Shaping a nanobody to fit HicB

How does a binder cover a surface where greasy side chains sit right beside charged ones? This site on the pilus assembly protein HicB, from Acetobacter, mixes isoleucines and a methionine, which favor burial, with aspartates and glutamates, which are costly to pull out of water.

The target sequence: MAQQTNGRYVVGSLSCDDAITGFWGETLDDGRYLPRRFDSENEANAAIREMADKTLEAYHRGNMASPSSVDDFTVADASSPIIATMLEETFPDLVQDAPSPTENHPTP

The starting nanobody: QVQLVESGGGLVQAGGSLRLSCAASGFTVSDYFMGWYRQAPGKQRELVAAIFLNLPPSYADFVKGRFTISRGNAKNTVYLQMNSLSVEDTAVYYCATHSARRPGGLFGDYWGQGTQVTVSS

Modelled complex:
Amino acid sequence: MAQQTNGRYVVGSLSCDDAITGFWGETLDDGRYLPRRFDSENEANAAIREMADKTLEAYHRGNMASPSSVDDFTVADASSPIIATMLEETFPDLVQDAPSPTENHPTP
Amino acid sequence: QVQLVESGGGLVQAGGSLRLSCAASGFTVSDYFMGWYRQAPGKQRELVAAIFLNLPPSYADFVKGRFTISRGNAKNTVYLQMNSLSVEDTAVYYCATHSARRPGGLFGDYWGQGTQVTVSS
């Protein structure tokens, strides 16, 4: 759904010191690996809760050594210059204007 | 609780050098994203340099090899070494980080107060 590639919010993984150490990503049909996007904090939080629930189910079935907690993740606002910089550093495909040999265009 | 204090700005002649410092408290700089941003009068705040985890430091295109970001972990401080300064580098320079620290609800983006760099021709 196009909302995940255009949404304002992303999900960050947290260290024990509550520092962001990475973000949830997804591979598009064209092979680019981009941050997974959400239109609202509620949708991002719902995705976090779903992940925690599924890992807990896997843990109870003996398919996983330890489940993820909702506290392992945070919702972050990609419109923040700080979050935007972190995303650009962790997702090289997000900076799409790496030149192709046949095209010279400004960044979007 | 999270605090960032910049220092080292001042007046310098074109071609000169300055070293900015960002002293951090409330967290360990090596565990956090740290960035330097700048804002000239009438312009938008823009990235200068960033250091994040073990990734190579990143720099804005206008830096052109003149600046170097680094961490001083013993002093919990991030530095910006600025060489070959030109008038276009005149701005207030800010360091910044992001924290999801809980409880207390004090999380989000953190910016220092800024330090003025003025380059005279």
């Amino acid at each position: 759904m196009a909302q995940q590639t255009n949404g304002r919010y992303v999900v960050g993984s947290l260290s024990c010191d509550d520092a962001i150490t990475g973000f949830w990503g997804e591979t598009l049909d064209d092979g680019r690996y981009l941050p997974r996007r959400f239109d609202s904090e509620n949708e991002a939080n719902a995705a976090i809760r779903e992940m925690a629930d599924k890992t807990l189910e896997a843990y109870h079935r003996g398919n996983m050594a330890s489940p993820s907690s909702v506290d392992d993740f945070t919702v972050a606002d990609a419109s923040s210059p700080i979050i935007a910089t972190m995303l650009e550093e962790t997702f090289p495909d997000l900076v799409q204007d790496a030149p192709s040999p046949t095209e010279n265009h400004p960044t979007p | 609780q999270v605090q960032l204090v910049e220092s080292g700005g001042g007046l310098v002649q074109a071609g000169g050098s300055l070293r900015l410092s960002c002293a951090a408290s409330g967290f360990t700089v090596s565990d956090y994203f740290m960035g330097w941003y700048r804002q000239a009068p009438g312009k938008q705040r823009e990235l200068v340099a960033a250091i994040f985890l073990n990734l190579p430091p990143s720099y804005a295109d206008f830096v052109k090899g003149r600046f170097t970001i680094s961490r001083g972990n013993a002093k919990n401080t991030v530095y910006l070494q600025m060489n070959s300064l030109s008038v276009e580098d005149t701005a207030v320079y800010y360091c910044a980080t992001h924290s999801a620290r809980r409880p207390g609800g004090l999380f989000g983006d953190y910016w220092g107060q800024g330090t003025q760099v003025t380059v005279s021709s």

All structures and binding changes here are computed, with none measured in the lab. Residues are numbered sequentially along each chain, without an antibody scheme. Every substitution is in the binder, and each variant is compared with the parent, the best design so far.

Is the Ser58Tyr and Asp109Leu variant an upgrade or a downgrade?

Result: A large predicted downgrade. In the parent, Ser58 in CDR2 hydrogen bonds to target Glu89, while Asp109 in CDR3 bonds to target Ser80 and rests against Ile82. Leucine cannot make that bond and tyrosine needs more room, but the variant has no reliable bound model to show which matters.

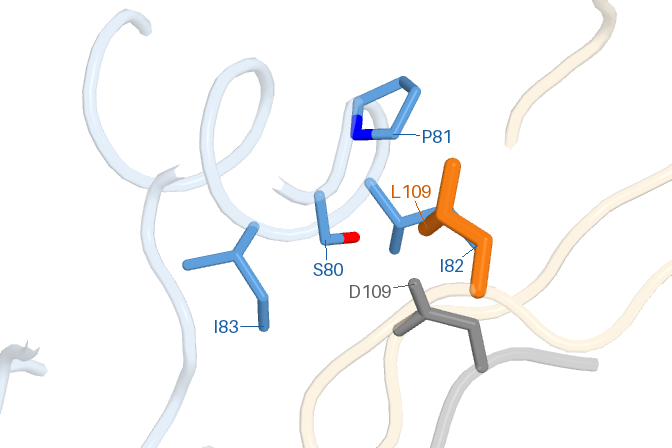
Asp109Leu laid onto the parent's pose, with the old side chain gray, the new one orange and target Ser80 to Ile83 blue. Here and below, any dashes link polar atoms that lie close in one sampled model; the text follows the consensus of the predictions, so the two can differ.

What do Ala100His and Asp109Thr do to affinity?

Result: They sharply reduce predicted affinity. Ala100 in CDR3 nestles against target Leu14, Asp18 and Thr74, pairing its backbone with that of Asp18. Histidine may be too large there, or threonine may miss target Ser80; the variant cannot be placed with confidence.

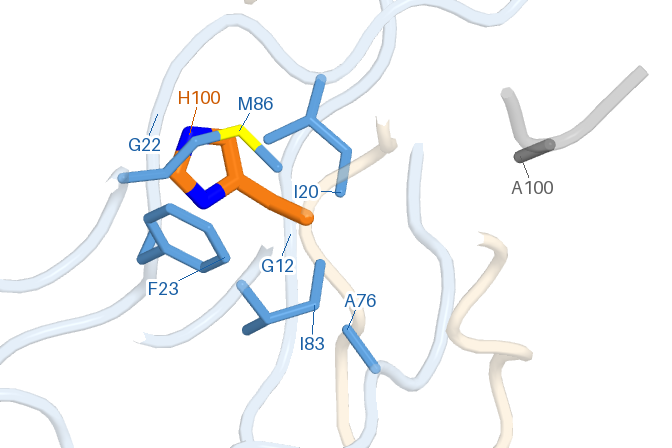
Ala100His overlaid on the parent's pose, near target Ile20, Phe23 and Ala76.

Where does Asp31Arg stand relative to the parent?

Result: Ahead in predicted binding, so it becomes the parent. Asp31 in CDR1 puts a negative charge close to target Asp17. Arginine only grazes target Asp17 and Ala19, so the gain probably comes from relieving repulsion more than from adding contact.

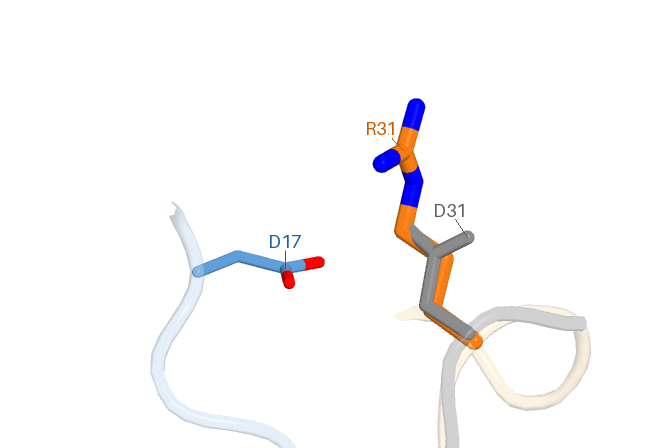
Asp31Arg beside target Asp17.

Do Phe52Pro and Leu53Tyr help or harm binding?

Result: They harm predicted binding greatly. Phe52 in CDR2 lies across target Ile20, Met86, Glu89 and Thr90, whereas proline reaches only Glu89, and binder Leu55 loses its own contact with that glutamate. Tyrosine, like leucine, meets target Thr21, so the missing phenyl ring may matter, though neither substitution is tested alone.

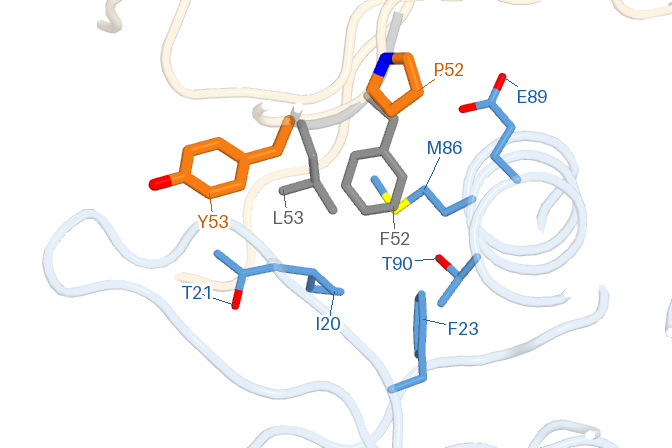
Phe52Pro and Leu53Tyr with target Ile20, Thr21, Met86 and Glu89.

Does Arg101Tyr do anything to binding?

Result: Yes, it weakens modelled binding severely. Arg101 in CDR3 leans on target Asp18, and with tyrosine no dependable complex emerges. A bulky, rigid ring may fit poorly beside this loop.

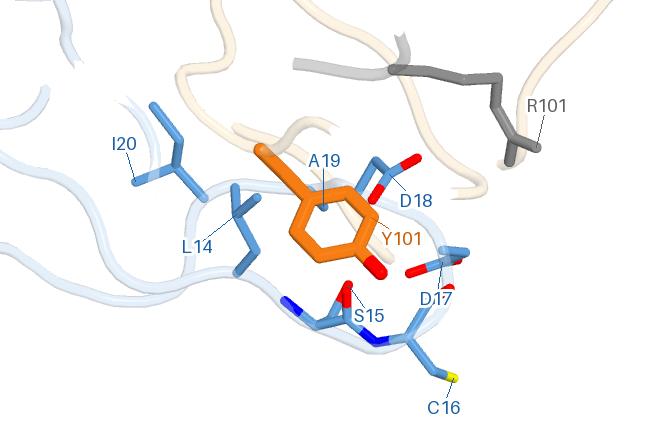
Arg101Tyr superimposed on the parent's pose, along target Leu14 to Ile20.

Should Leu53Ile with Arg102Leu count as a step up or down?

Result: A step down, by prediction. Isoleucine keeps the contact with target Thr21, which binder Phe52 now also touches. Neither side chain at CDR3 position 102 steadily meets the target. The contacts do not explain the loss.

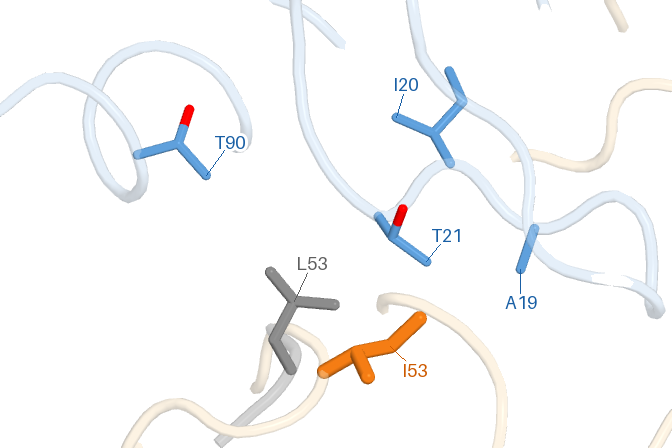
Leu53Ile near target Ala19, Ile20 and Thr21.

How do Phe52Met and Ser58Trp affect affinity?

Result: Computed affinity falls steeply. Methionine holds target Ile20 and Met86 and adds Thr21, but gives up Glu89 and Thr90. Tryptophan replaces serine's hydrogen bond with packing against target Thr85 and Glu89. Although binder Arg102 gains a salt bridge to target Asp71, framework Tyr37 lets go of target Pro81 and Ile82, suggesting that the nanobody sits differently.

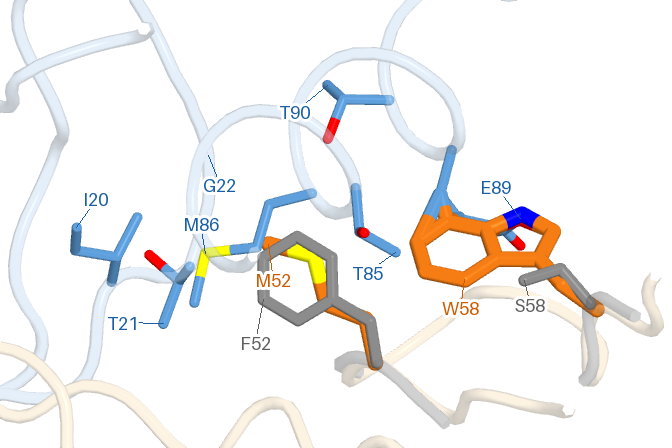
Phe52Met and Ser58Trp with target Ile20, Thr85, Met86 and Glu89.

Where does the Leu53Glu and Tyr110Trp variant rank?

Result: Far behind the parent in predicted binding, with no trustworthy bound arrangement. In the parent, Leu53 covers target Thr21, and Tyr110 in CDR3 just brushes target Ile82. Adding a carboxylate to face an acidic site could be costly, though the larger ring may also contribute.

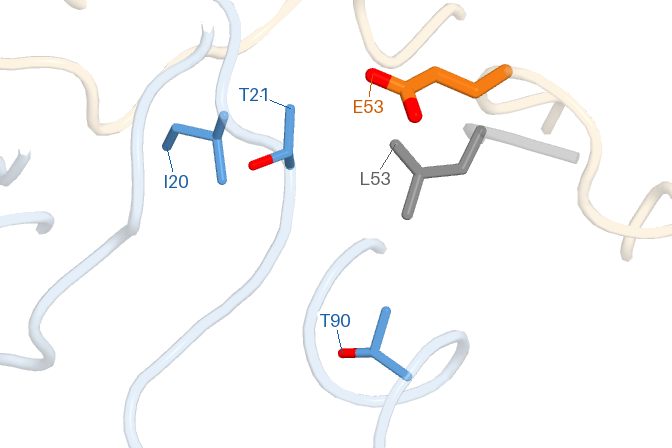
Leu53Glu set on the parent's pose, near target Ile20, Thr21 and Thr90.

Is binding helped or harmed by Phe52Ser with Arg101Ala?

Result: Badly harmed, in the prediction. Serine is probably too small and polar to cover target Ile20 and Met86, and alanine removes a positive charge beside target Asp18. The variant's placement is too uncertain to tell which matters.

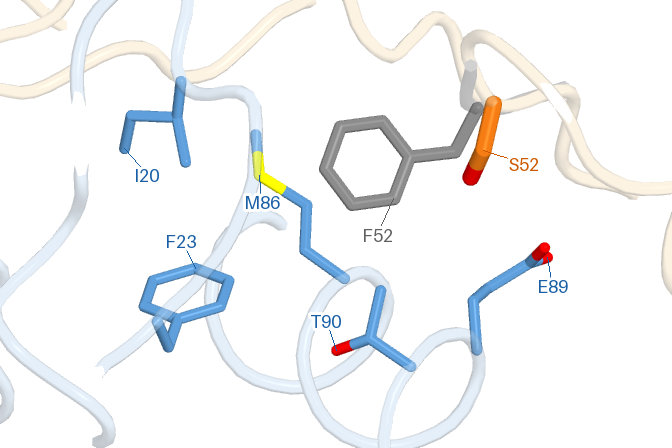
Phe52Ser overlaid on the parent's pose, among target Ile20, Met86 and Glu89.

Do Phe33Trp and Leu55Met change binding at all?

Result: Yes, it is predicted to be much weaker, and no convincing complex forms. Phe33 in CDR1 sits on target Ile82, Thr85 and Met86, and Leu55 in CDR2 on target Glu89 and Thr90. Both replacements remain hydrophobic, so the trouble may be shape.

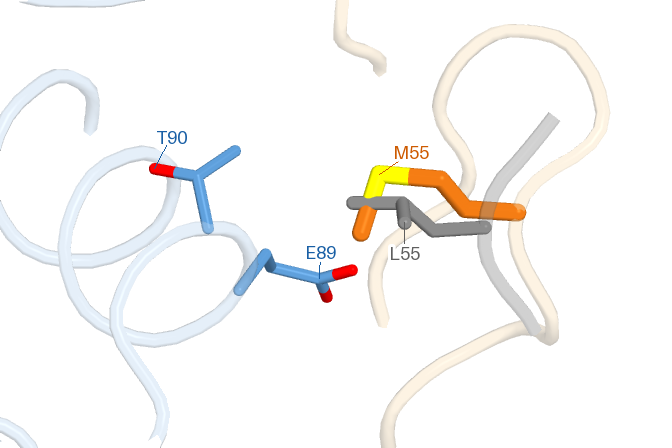
Leu55Met laid onto the parent's pose, beside target Glu89 and Thr90.

Is Arg102Thr with Asp109Gln a downgrade or an upgrade?

Result: A large computed downgrade. Glutamine preserves the bond to target Ser80 and the contact with Ile82, and position 102 still has no steady partner. Binder Ala100 slips off target Leu14, but that hardly explains so large a drop.

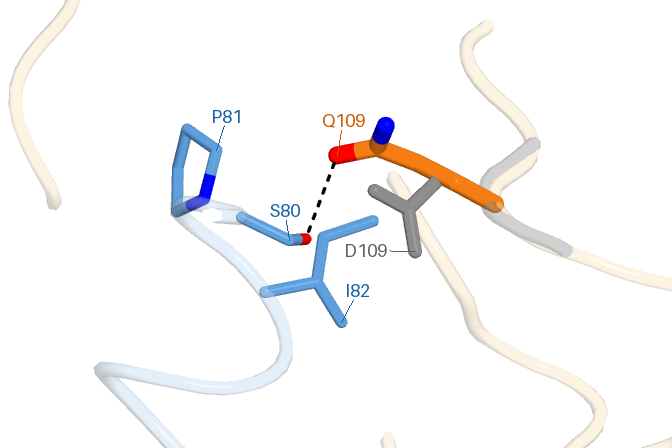
Asp109Gln with target Ser80, Pro81 and Ile82.

What happens to affinity with His98Phe and Arg101Ser?

Result: Predicted affinity stays about the same, and the parent is kept. At CDR3 position 98, phenylalanine meets target Ile20, Ile83 and Met86 just as histidine does. Serine only skims target Asp18, so arginine at 101 seems dispensable, unless the two substitutions offset each other.

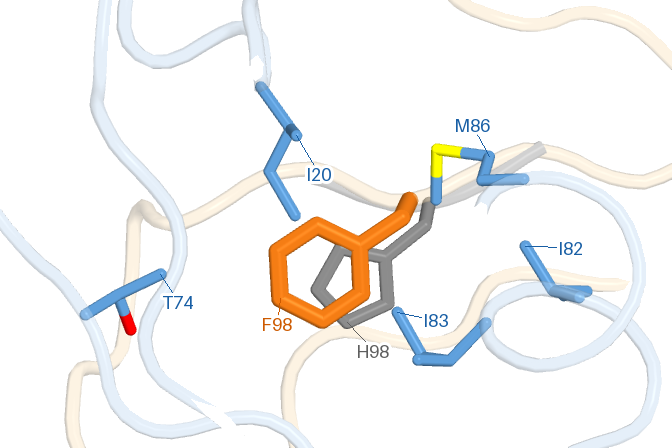
His98Phe among target Ile20, Ile83 and Met86.

Where does Arg31Tyr with Phe52Ile stand against the parent?

Result: Far behind in predicted binding. Tyrosine removes the positive charge near target Asp17, and branched isoleucine may not spread over target Ile20 and Met86 as the flat ring does. Without a credible bound model, both explanations remain guesses.

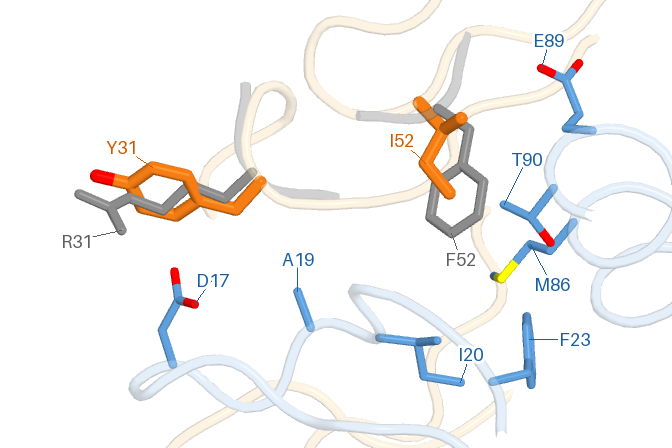
Phe52Ile and Arg31Tyr overlaid on the parent's pose, with target Asp17, Ile20 and Met86.

Do Ser58Lys and Phe107Ala help or harm binding?

Result: They help modelled binding, and both substitutions carry forward. Where serine bonds only to target Glu89, lysine stretches along Thr85, Glu88 and Glu89, with a salt bridge to Glu88 and a backbone hydrogen bond to Glu89. CDR3 position 107 has no steady contact before or after. The charge pair is a plausible cause, although neither substitution is tested alone.

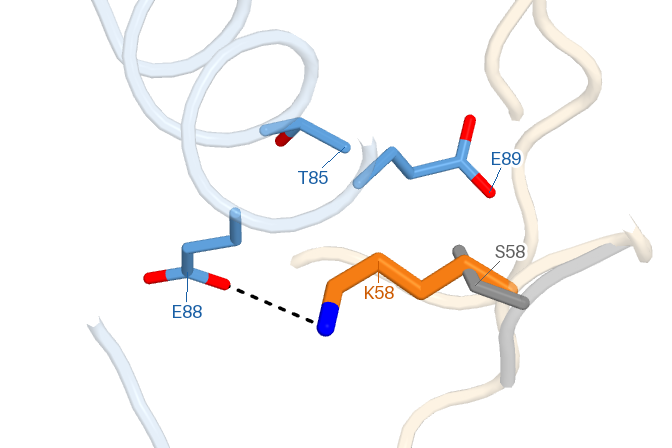
Ser58Lys with target Thr85, Glu88 and Glu89.

Do His98Val and Arg101Asn do anything to binding?

Result: Yes, they strengthen predicted binding, and this variant becomes the parent. Valine keeps target Ile20, Ile83 and Met86 and adds Ile82, a nonpolar cluster that should suit it. Asparagine gives up the salt bridge to target Asp18 and the bond to the Asp71 backbone that arginine makes in the preceding design. Elsewhere, binder Gly105 gains a backbone bond to target Thr74 and binder Leu106 meets target Tyr9, while binder Phe52 shifts from target Ile20 to Thr21 and binder Lys58 loses its backbone bond. Together, the substitutions may let CDR3 settle more closely.

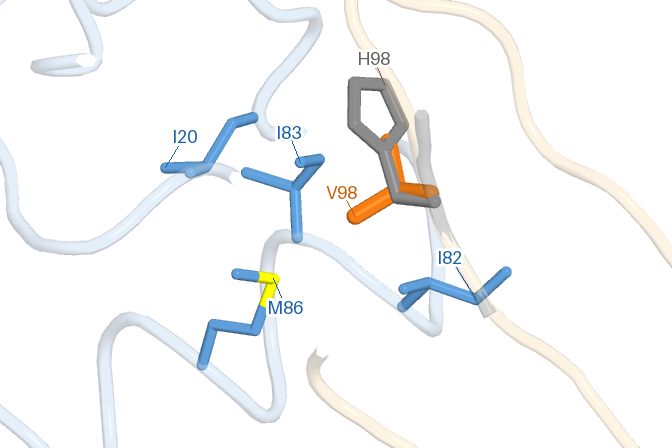
His98Val among target Ile20, Ile82, Ile83 and Met86.

Is Leu106Pro an upgrade or a downgrade?

Result: Essentially a lateral move in the prediction, so the parent stays. Leu106 in CDR3 touches target Tyr9, Glu41, Val75 and Ala76, and proline retains only Glu41. Either that packing is worth little, or proline's stiffness makes up for it.

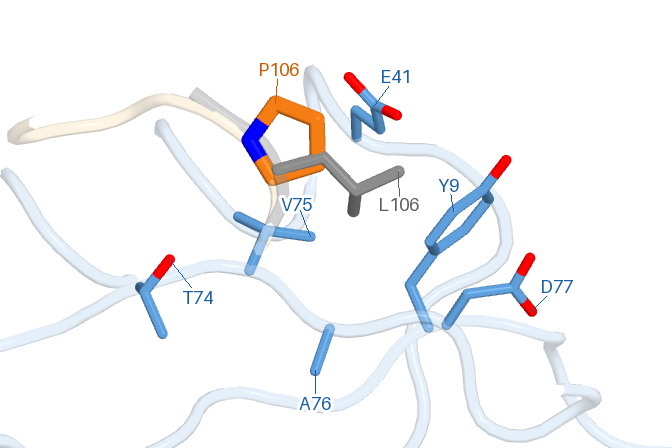
Leu106Pro near target Tyr9, Glu41, Val75 and Ala76.

What do Arg102Lys and Ala107Trp do to affinity?

Result: They greatly reduce computed affinity. In this parent, Arg102 forms a salt bridge with target Asp18, which lysine preserves, and Ala107 pairs its backbone with target Val75 and rests on Ala76. Tryptophan still bonds to the Val75 backbone and extends to target Asp77 and Ile83. However, binder Tyr32 loses packing with target Asp17 and Asp18, and binder Gly105 its bond to target Thr74, so the added bulk may displace neighboring loops.

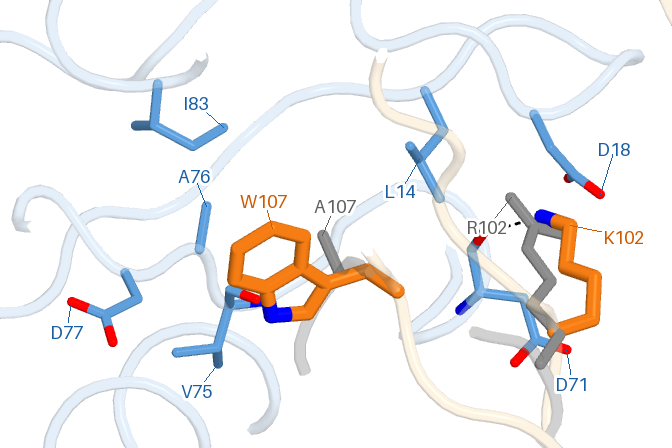
Ala107Trp and Arg102Lys with target Asp18, Val75, Ala76 and Ile83.

How does Phe33Leu with Leu53Ile compare with the parent?

Result: Far behind in modelled binding. Leucine at 33 keeps target Met86 but loses Ile82 and Thr85, and isoleucine only grazes target Ile20 and Thr21. Binder Arg31 gains packing on target Asp17, but binder Tyr32 loses it on Asp17 and Asp18, and binder Phe52 trades target Thr21 for Glu89. Thinner coverage of both helix and loop probably contributes.

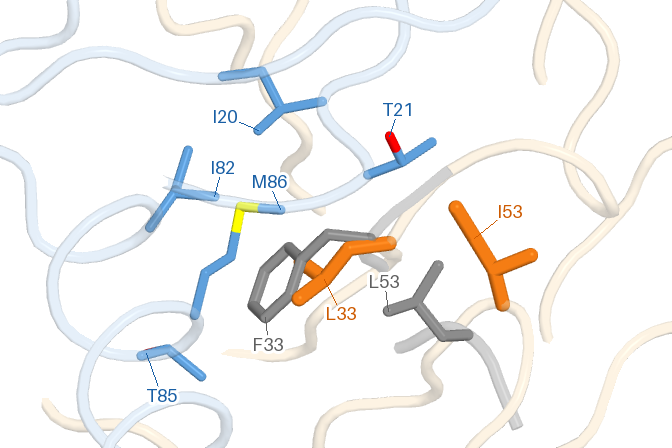
Phe33Leu and Leu53Ile with target Thr21, Ile82, Thr85 and Met86.

The best design overall carries Asp31Arg, Ser58Lys, His98Val, Arg101Asn and Phe107Ala. It is predicted to bind far better than the start, with a confidently modelled interface.

Its sequence: QVQLVESGGGLVQAGGSLRLSCAASGFTVSRYFMGWYRQAPGKQRELVAAIFLNLPPKYADFVKGRFTISRGNAKNTVYLQMNSLSVEDTAVYYCATVSANRPGGLAGDYWGQGTQVTVSS

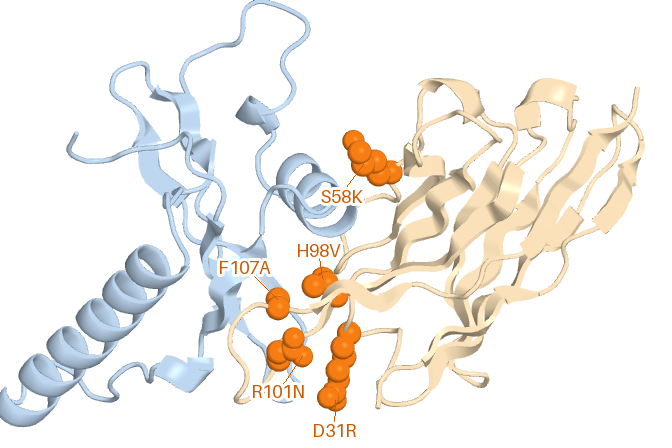
The final complex, with the target pale blue, the binder pale orange and the side chains that differ from the start as orange spheres.

What, then, does this target want? The predictions favor a fitted nonpolar cover over target Ile20, Ile82, Ile83 and Met86: phenylalanines at binder positions 33 and 52 and valine at 98, supported by framework Tyr37 and Trp111, with leucines at 53 and 55 alongside. Around it they favor positive charges, with binder Arg31, Lys58 and Arg102 pairing with target Asp17, Glu88 and Asp18 respectively. In CDR3, they favor small residues at 100 and 107, whose backbones bond to the target's, and aspartate at 109 beside target Ser80.

They disfavor an acid near target Asp17, tyrosine at binder position 101, large rings at 58, 100 or 107, and replacement of Phe33 or Phe52. Most of these lessons come from paired substitutions, so the share belonging to each position remains an inference.